# Substitutions in a minibinder against pyridoxamine 5'-phosphate oxidase

The target was a bacterial pyridoxamine 5'-phosphate oxidase.

Target sequence: MGVATMTRAEREAFLAETRYGVLSVAREGRGPVSVPIWHRWDAEHGELRFTSGLYSKKGKALVAAGRASYTVHDPDLGRGRYVMVEGPVTYDEDFDIDVELIGVGKRYQGDERGEAYVRSTYMDGDKVLYHIVLWRIAAETWLSFDTAKLG

Starting binder sequence: HREEIKKILEKILKEDIKELEEVRKEFKELHRQIEKAMKAVEKLLKKNGSEEAKKLLEILKAIKEAVEDEAEEIIDQQFFVEMALEQVKKA

Modelled complex:
Amino acid sequence: MGVATMTRAEREAFLAETRYGVLSVAREGRGPVSVPIWHRWDAEHGELRFTSGLYSKKGKALVAAGRASYTVHDPDLGRGRYVMVEGPVTYDEDFDIDVELIGVGKRYQGDERGEAYVRSTYMDGDKVLYHIVLWRIAAETWLSFDTAKLG
Amino acid sequence: HREEIKKILEKILKEDIKELEEVRKEFKELHRQIEKAMKAVEKLLKKNGSEEAKKLLEILKAIKEAVEDEAEEIIDQQFFVEMALEQVKKA
Repeated sequence: MGVATMTRAEREAFLAETRYGVLSVAREGRGPVSVPIWHRWDAEHGELRFTSGLYSKKGKALVAAGRASYTVHDPDLGRGRYVMVEGPVTYDEDFDIDVELIGVGKRYQGDERGEAYVRSTYMDGDKVLYHIVLWRIAAETWLSFDTAKLG
Repeated sequence: HREEIKKILEKILKEDIKELEEVRKEFKELHRQIEKAMKAVEKLLKKNGSEEAKKLLEILKAIKEAVEDEAEEIIDQQFFVEMALEQVKKA
């Protein structure tokens, strides 16, 4: 336990903010898939959630690995802090589109622009395209750091 | 000169976004066409259960999965270009 480690409340609050994080998924004999995603922290279930196609490059890696990590950092150079969460991965093909797809778009791009982006990009009418599923990382392992705790 | 370069970059990035939007429309239509073909083959399987229809369905599934993968790549590319445009506007 480092003196700069965040409390549970602090790391969950950090994940609940709108931040660009990096999903990392291990692969056999290759470097991991490491890609930015939009995320939603589900505090009720202790899960890091995001949507992506089941047969996308990241989706195939997730199925094969069964585990993933997700790291967000503060881009402010004057404040060194980050949170990483890691755990087993599952997915749901049937999910609340308003919460998990449209709602996340609204959070990252604003209500009108975010919904328009999601509908034009990932939907045809009410149908979700490209076999997009809801991915869940159950939060088992955490790593966190906040340089403000060192002073 | 800086404002002229900024305007040129904005124009280039906006044109790239427009081109990527057209490609996405084509992929949306292709995906629809593959799904229609799969439904027709599934209907044939219910009637006959032929080995040829089973093989065709497997091929169509593989093509559909490849289209879904590529569509996500194009969507990600457009998102990155849109982020670049926002950075140019801020500069």

All structures and binding effects below are model predictions, and experiments might show something different.

## Contacts around target Lys57 and Tyr130

The first candidate, D69N, was inferior to the starting sequence by the score. Asp69, on the binder's second helix, had formed salt bridges with target Lys57 and Lys60. Asparagine still lay against target Ser56 and hydrogen-bonded to the Lys57 backbone, but it could form neither bridge. This lysine-rich patch probably favored a negative charge.

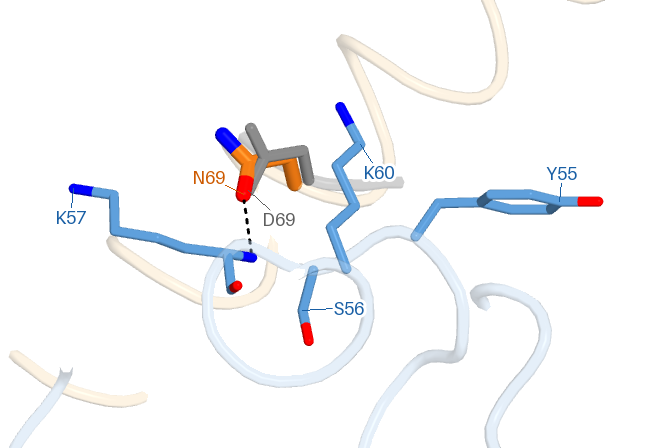
D69N beside target Ser56, Lys57 and Lys60, with the old side chain in gray, the new one in orange and target residues in blue. The close-ups each come from a single predicted structure, whose polar contacts are dashed; the text goes by what most predictions agree on, which may be fewer bonds.

K28M/I75L gave a poorer predicted binder. On the first helix, Lys28 had hydrogen-bonded to the backbone of target Met123. Methionine gave up that bond, keeping contact with target Leu129 and adding Tyr130. On the second helix, leucine retained the contacts of Ile75 with target Tyr122 and Tyr130 but lost Thr121. Either substitution could have been responsible.

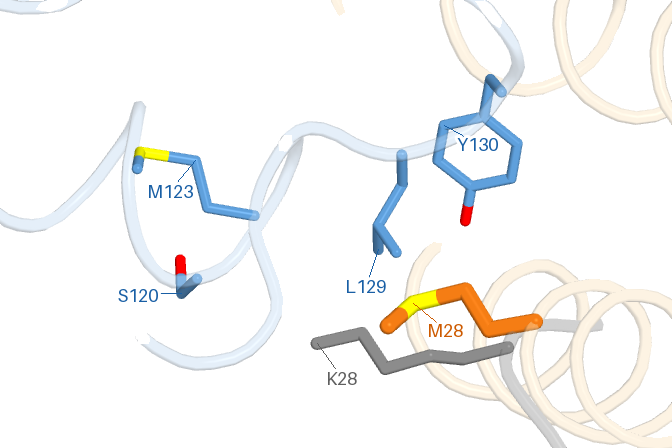
K28M with target Ser120, Met123, Leu129 and Tyr130.

For A71R, the predicted effect was strongly negative. Ala71, on the second helix, had rested against target Tyr130, and with arginine there the complex could not be modelled reliably. A long, charged side chain may have been too much for a space that a methyl group had filled.

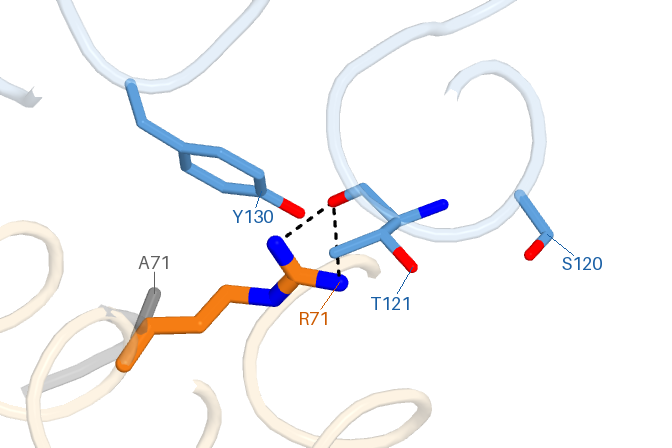
A71R near target Ser120, Thr121 and Tyr130.

H31Y was superior by the score and became the parent sequence. His31, on the first helix, had touched only target Tyr130. Tyrosine lay against both Leu129 and Tyr130 and hydrogen-bonded to the backbone of target Tyr130 and His131. Its larger ring and hydroxyl seemed suited to a loop offering both nonpolar side chains and accessible backbone.

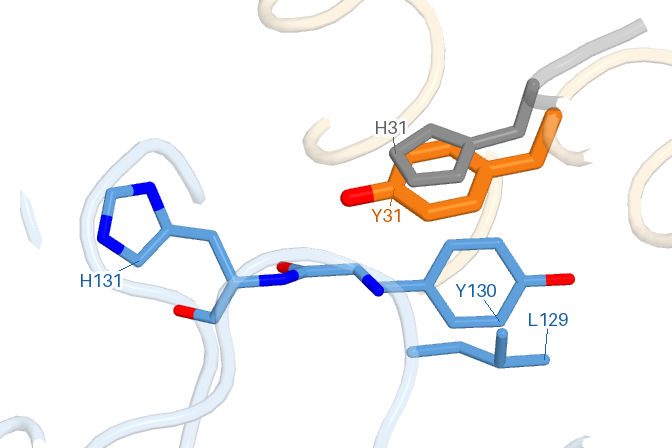
H31Y alongside target Leu129, Tyr130 and His131.

K28Y/E68V was a much poorer predicted binder than the new parent sequence. Binder Lys28 had been hydrogen-bonding to the backbone of target Ser120 and Met123 and touching Asp124 and Leu129. Glu68, on the second helix, had lain against target Tyr130 and His131. The candidate yielded no trustworthy bound arrangement, so neither its contacts nor each substitution's share of the damage could be judged.

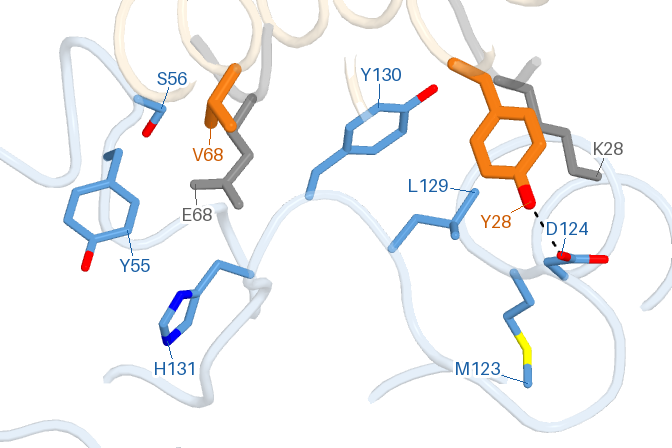
K28Y/E68V among target Tyr55, Ser56, Met123, Asp124, Leu129, Tyr130 and His131.

## The second helix and the target's aromatic residues

The predicted effect of F79N was positive, and it joined H31Y in the parent sequence. Binder Phe79 had sat against target Tyr20 and Trp38. Asparagine left Tyr20, kept Trp38, touched Tyr117 and hydrogen-bonded to target Tyr117 and Tyr122. Nearby, binder Gln78 gained contact with Tyr117, and binder Glu82 gained a hydrogen bond to target Gln109. Although lined with aromatic rings, this site apparently rewarded a small amide that could pair with the target's tyrosines.

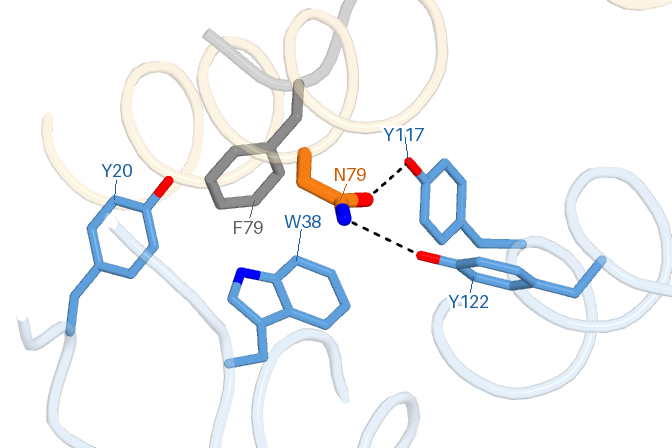
F79N with target Tyr20, Trp38, Tyr117 and Tyr122.

E82D proved inferior by the score. Besides its bond to Gln109, binder Glu82 had formed a salt bridge with target Arg113 and touched Tyr117. Aspartate, with the same charge but one methylene fewer, held no consistent contact with the target. Binder Gln78 and Asn79 also lost packing against Tyr117. In this parent sequence, the shorter reach seemed to loosen a whole stretch of the helix.

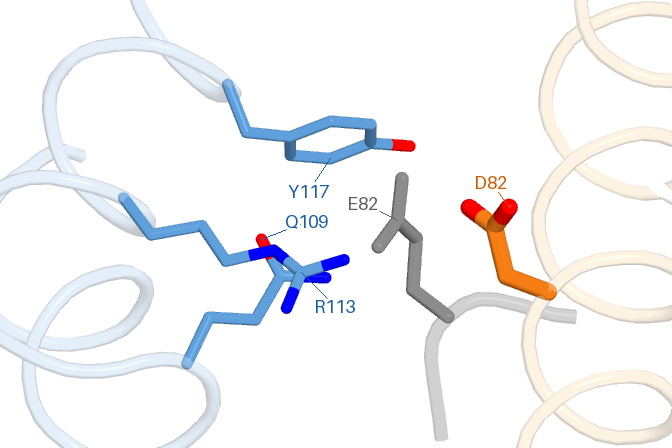
E82D near target Gln109, Arg113 and Tyr117.

A71P produced a far poorer predicted binder. Proline still touched target Tyr130, as alanine had, but binder Ile75 lost that ring and binder Gln78 lost target Tyr117. Proline lacks the backbone NH needed for regular helical hydrogen bonding, so it may have distorted the second helix. Taken with A71R, this suggested that the position needed a residue both small and comfortable in a helix.

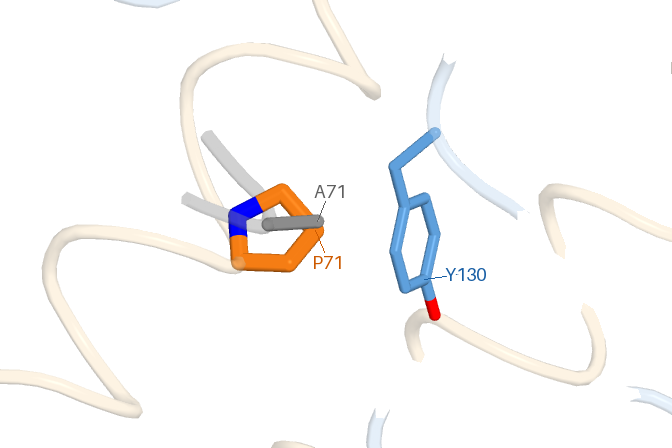
A71P against target Tyr130.

Y31I/E82P also had a strongly negative predicted effect, and no dependable complex emerged. It removed binder Tyr31, with its packing on target Leu129 and Tyr130 and its bond to the Tyr130 backbone. It also removed binder Glu82, the partner of target Gln109, Arg113 and Tyr117. Isoleucine has no hydroxyl and proline tends to disrupt helices, so both were plausible causes.

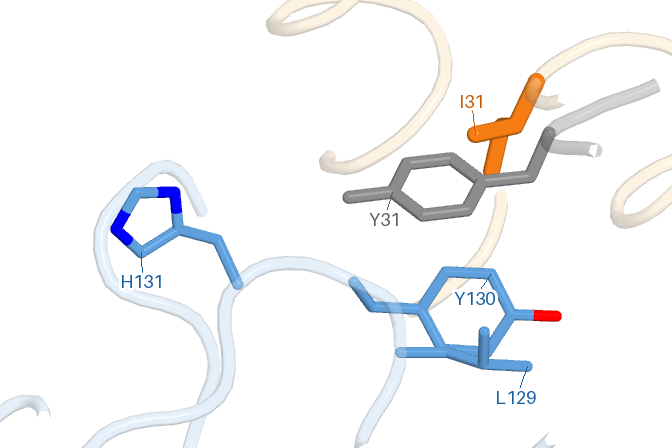
Y31I with target Leu129, Tyr130 and His131.

With D76E, the candidate was inferior to the parent sequence by the score. Both Asp76 and its longer replacement, on the second helix, formed a salt bridge with target Lys58. The only contact lost was a hydrogen bond from binder Arg24 to the backbone of target Ser120. The local contacts did not explain the result.

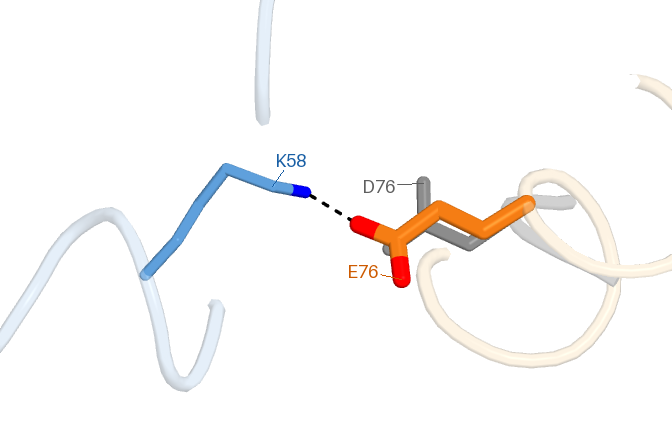
D76E beside target Lys58.

R24M/N79W was a poorer predicted binder. Arg24, on the first helix, had hydrogen-bonded to target Thr121 and the Ser120 backbone, whereas methionine only touched target Tyr130. At binder position 79, tryptophan lay against target Tyr20, Pro36 and Trp38 but lacked asparagine's bonds to Tyr117 and Tyr122. Binder Glu82 also lost its bond to target Gln109. Both substitutions traded hydrogen bonds for nonpolar contact, and their separate costs remained unknown.

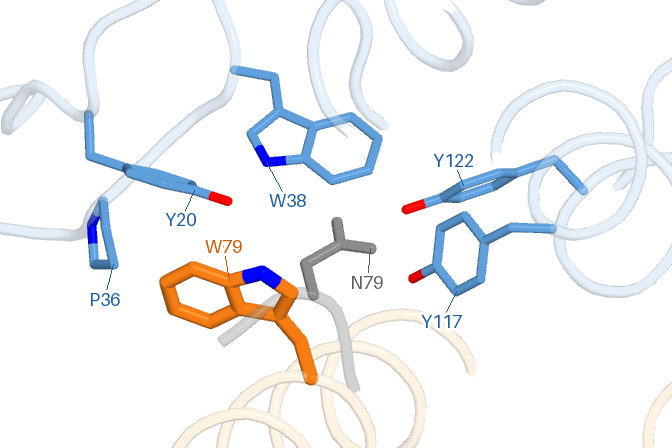
N79W among target Tyr20, Pro36, Trp38, Tyr117 and Tyr122.

On its own, E68V had a negative predicted effect. Valine kept glutamate's contact with target Tyr130, but neighboring binder Asp69 lost its contact with target Ser56 and its salt bridge with Lys57. A β-branched residue, less suited to a helix, may have shifted this turn. The setback was milder than with K28Y/E68V, hinting that K28Y had added to that loss, although the parent sequences differed.

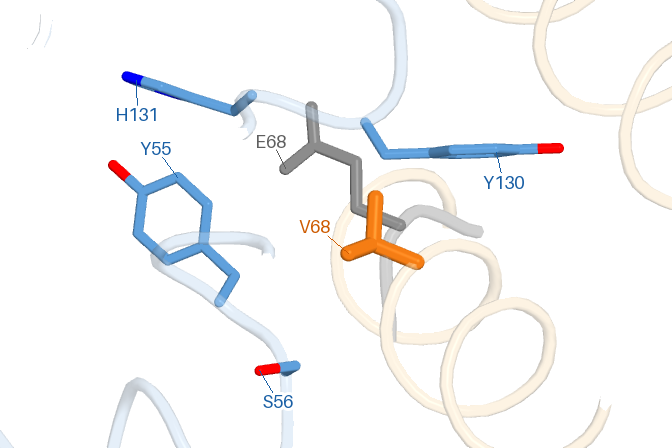
E68V near target Tyr55, Ser56, Tyr130 and His131.

## The Asp124 loop and the Tyr108 region

R32L/E86Q made a better predicted binder, and both substitutions were carried forward. On the first helix, Arg32 had formed a salt bridge with target Asp124, while leucine lay against Asp124 and Leu129. Toward the end of the second helix, Glu86 had only grazed target Arg113, while glutamine hydrogen-bonded to the backbone of target Tyr108. Leucine may have extended the nonpolar patch beside binder Tyr31, and glutamine supplied a hydrogen-bond donor that glutamate lacked. Neither was tried alone, so the gain belonged to the pair.

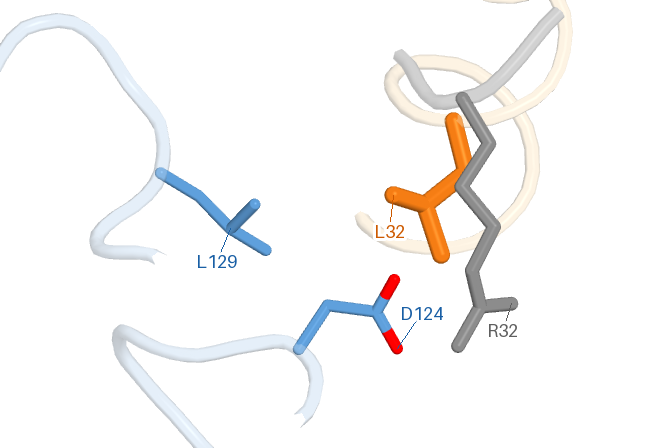
R32L with target Asp124 and Leu129.

E82D, applied to this parent sequence, was about level by the score and was not kept. This time aspartate preserved both the hydrogen bond to target Gln109 and the salt bridge with Arg113. However, binder Met83 lost target Trp38, and binder Gln86 lost its bond to Tyr108. The cost of the shorter acid thus seemed to depend on its surroundings, perhaps partly because Glu82 no longer had a Tyr117 contact to lose.

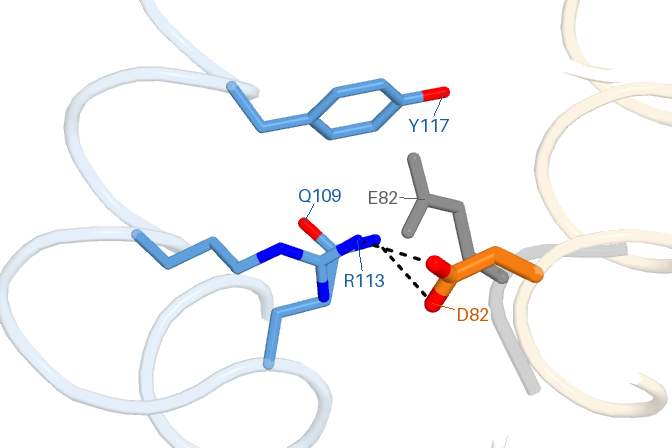
E82D beside target Gln109, Arg113 and Tyr117.

The predicted effect of M83F was roughly neutral, leaving the parent sequence unchanged. Binder Met83 had touched target Tyr20, Trp38 and Tyr108, and phenylalanine kept the tyrosines but not Trp38. The backbone of binder Asn79 gained a hydrogen bond with Trp38 and binder Glu82 regained target Tyr117, while binder Gln86 lost its bond to Tyr108. These gains and losses may have cancelled out.

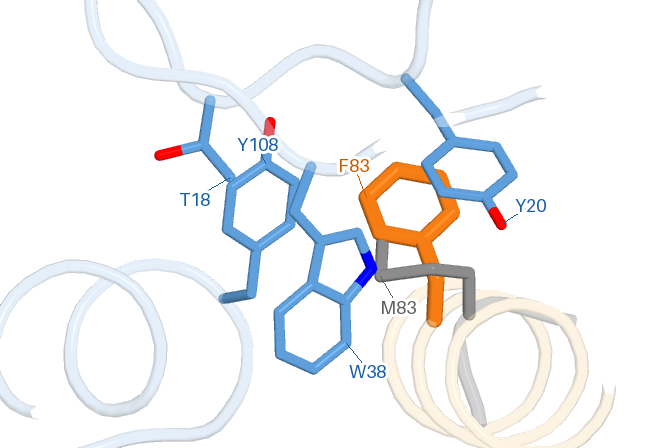
M83F with target Thr18, Tyr20, Trp38 and Tyr108.

## The complex and the target's preferences

The best design carried H31Y/R32L/F79N/E86Q. It was far superior to the starting sequence by the score, and its interface was predicted with confidence.

Final binder sequence: HREEIKKILEKILKEDIKELEEVRKEFKELYLQIEKAMKAVEKLLKKNGSEEAKKLLEILKAIKEAVEDEAEEIIDQQNFVEMALQQVKKA

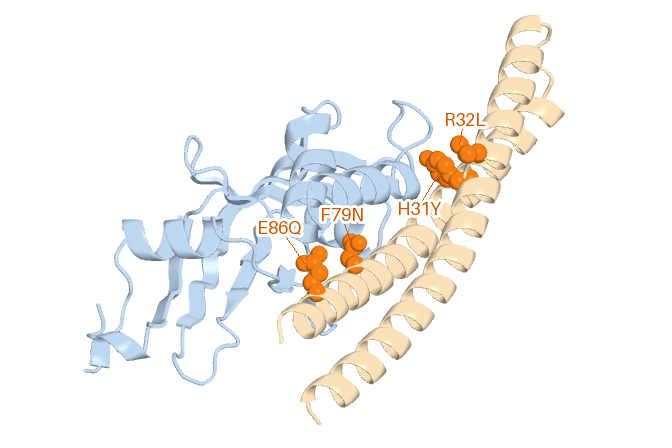
The whole final complex, with the target in pale blue, the binder in pale orange and the side chains that differ from the start as orange spheres.

On the binder's first helix, the predictions favored tyrosine at 31, combining packing on target Leu129 and Tyr130 with a hydrogen bond to the loop backbone. Leucine at 32 was favored as a pair with glutamine at 86 on the other helix. Binder Arg24 and Lys28 supplied long hydrogen-bond donors for target Ser120, Thr121 and Met123, though they were only ever replaced alongside other residues.

On the second helix, the predictions favored alanine at 71 and glutamate at 68 against target Tyr130, which binder Ile75 also touched. Binder Asp69 and Asp76, with the untested Glu72 and Glu73, presented negative charge to target Lys57 and Lys58. Further along, the preference was for a small amide at 79 facing target Trp38 and Tyr117. An acid at 82 met target Gln109 and Arg113, with glutamate the safer length, and either methionine or phenylalanine served at 83 against target Tyr20 and Tyr108.

The predictions argued against neutralizing binder Asp69, lengthening Asp76, placing valine at 68 or arginine at 71, and introducing proline into the second helix. They also discouraged large aromatic side chains at 79, where a smaller residue able to hydrogen-bond to the target fared best.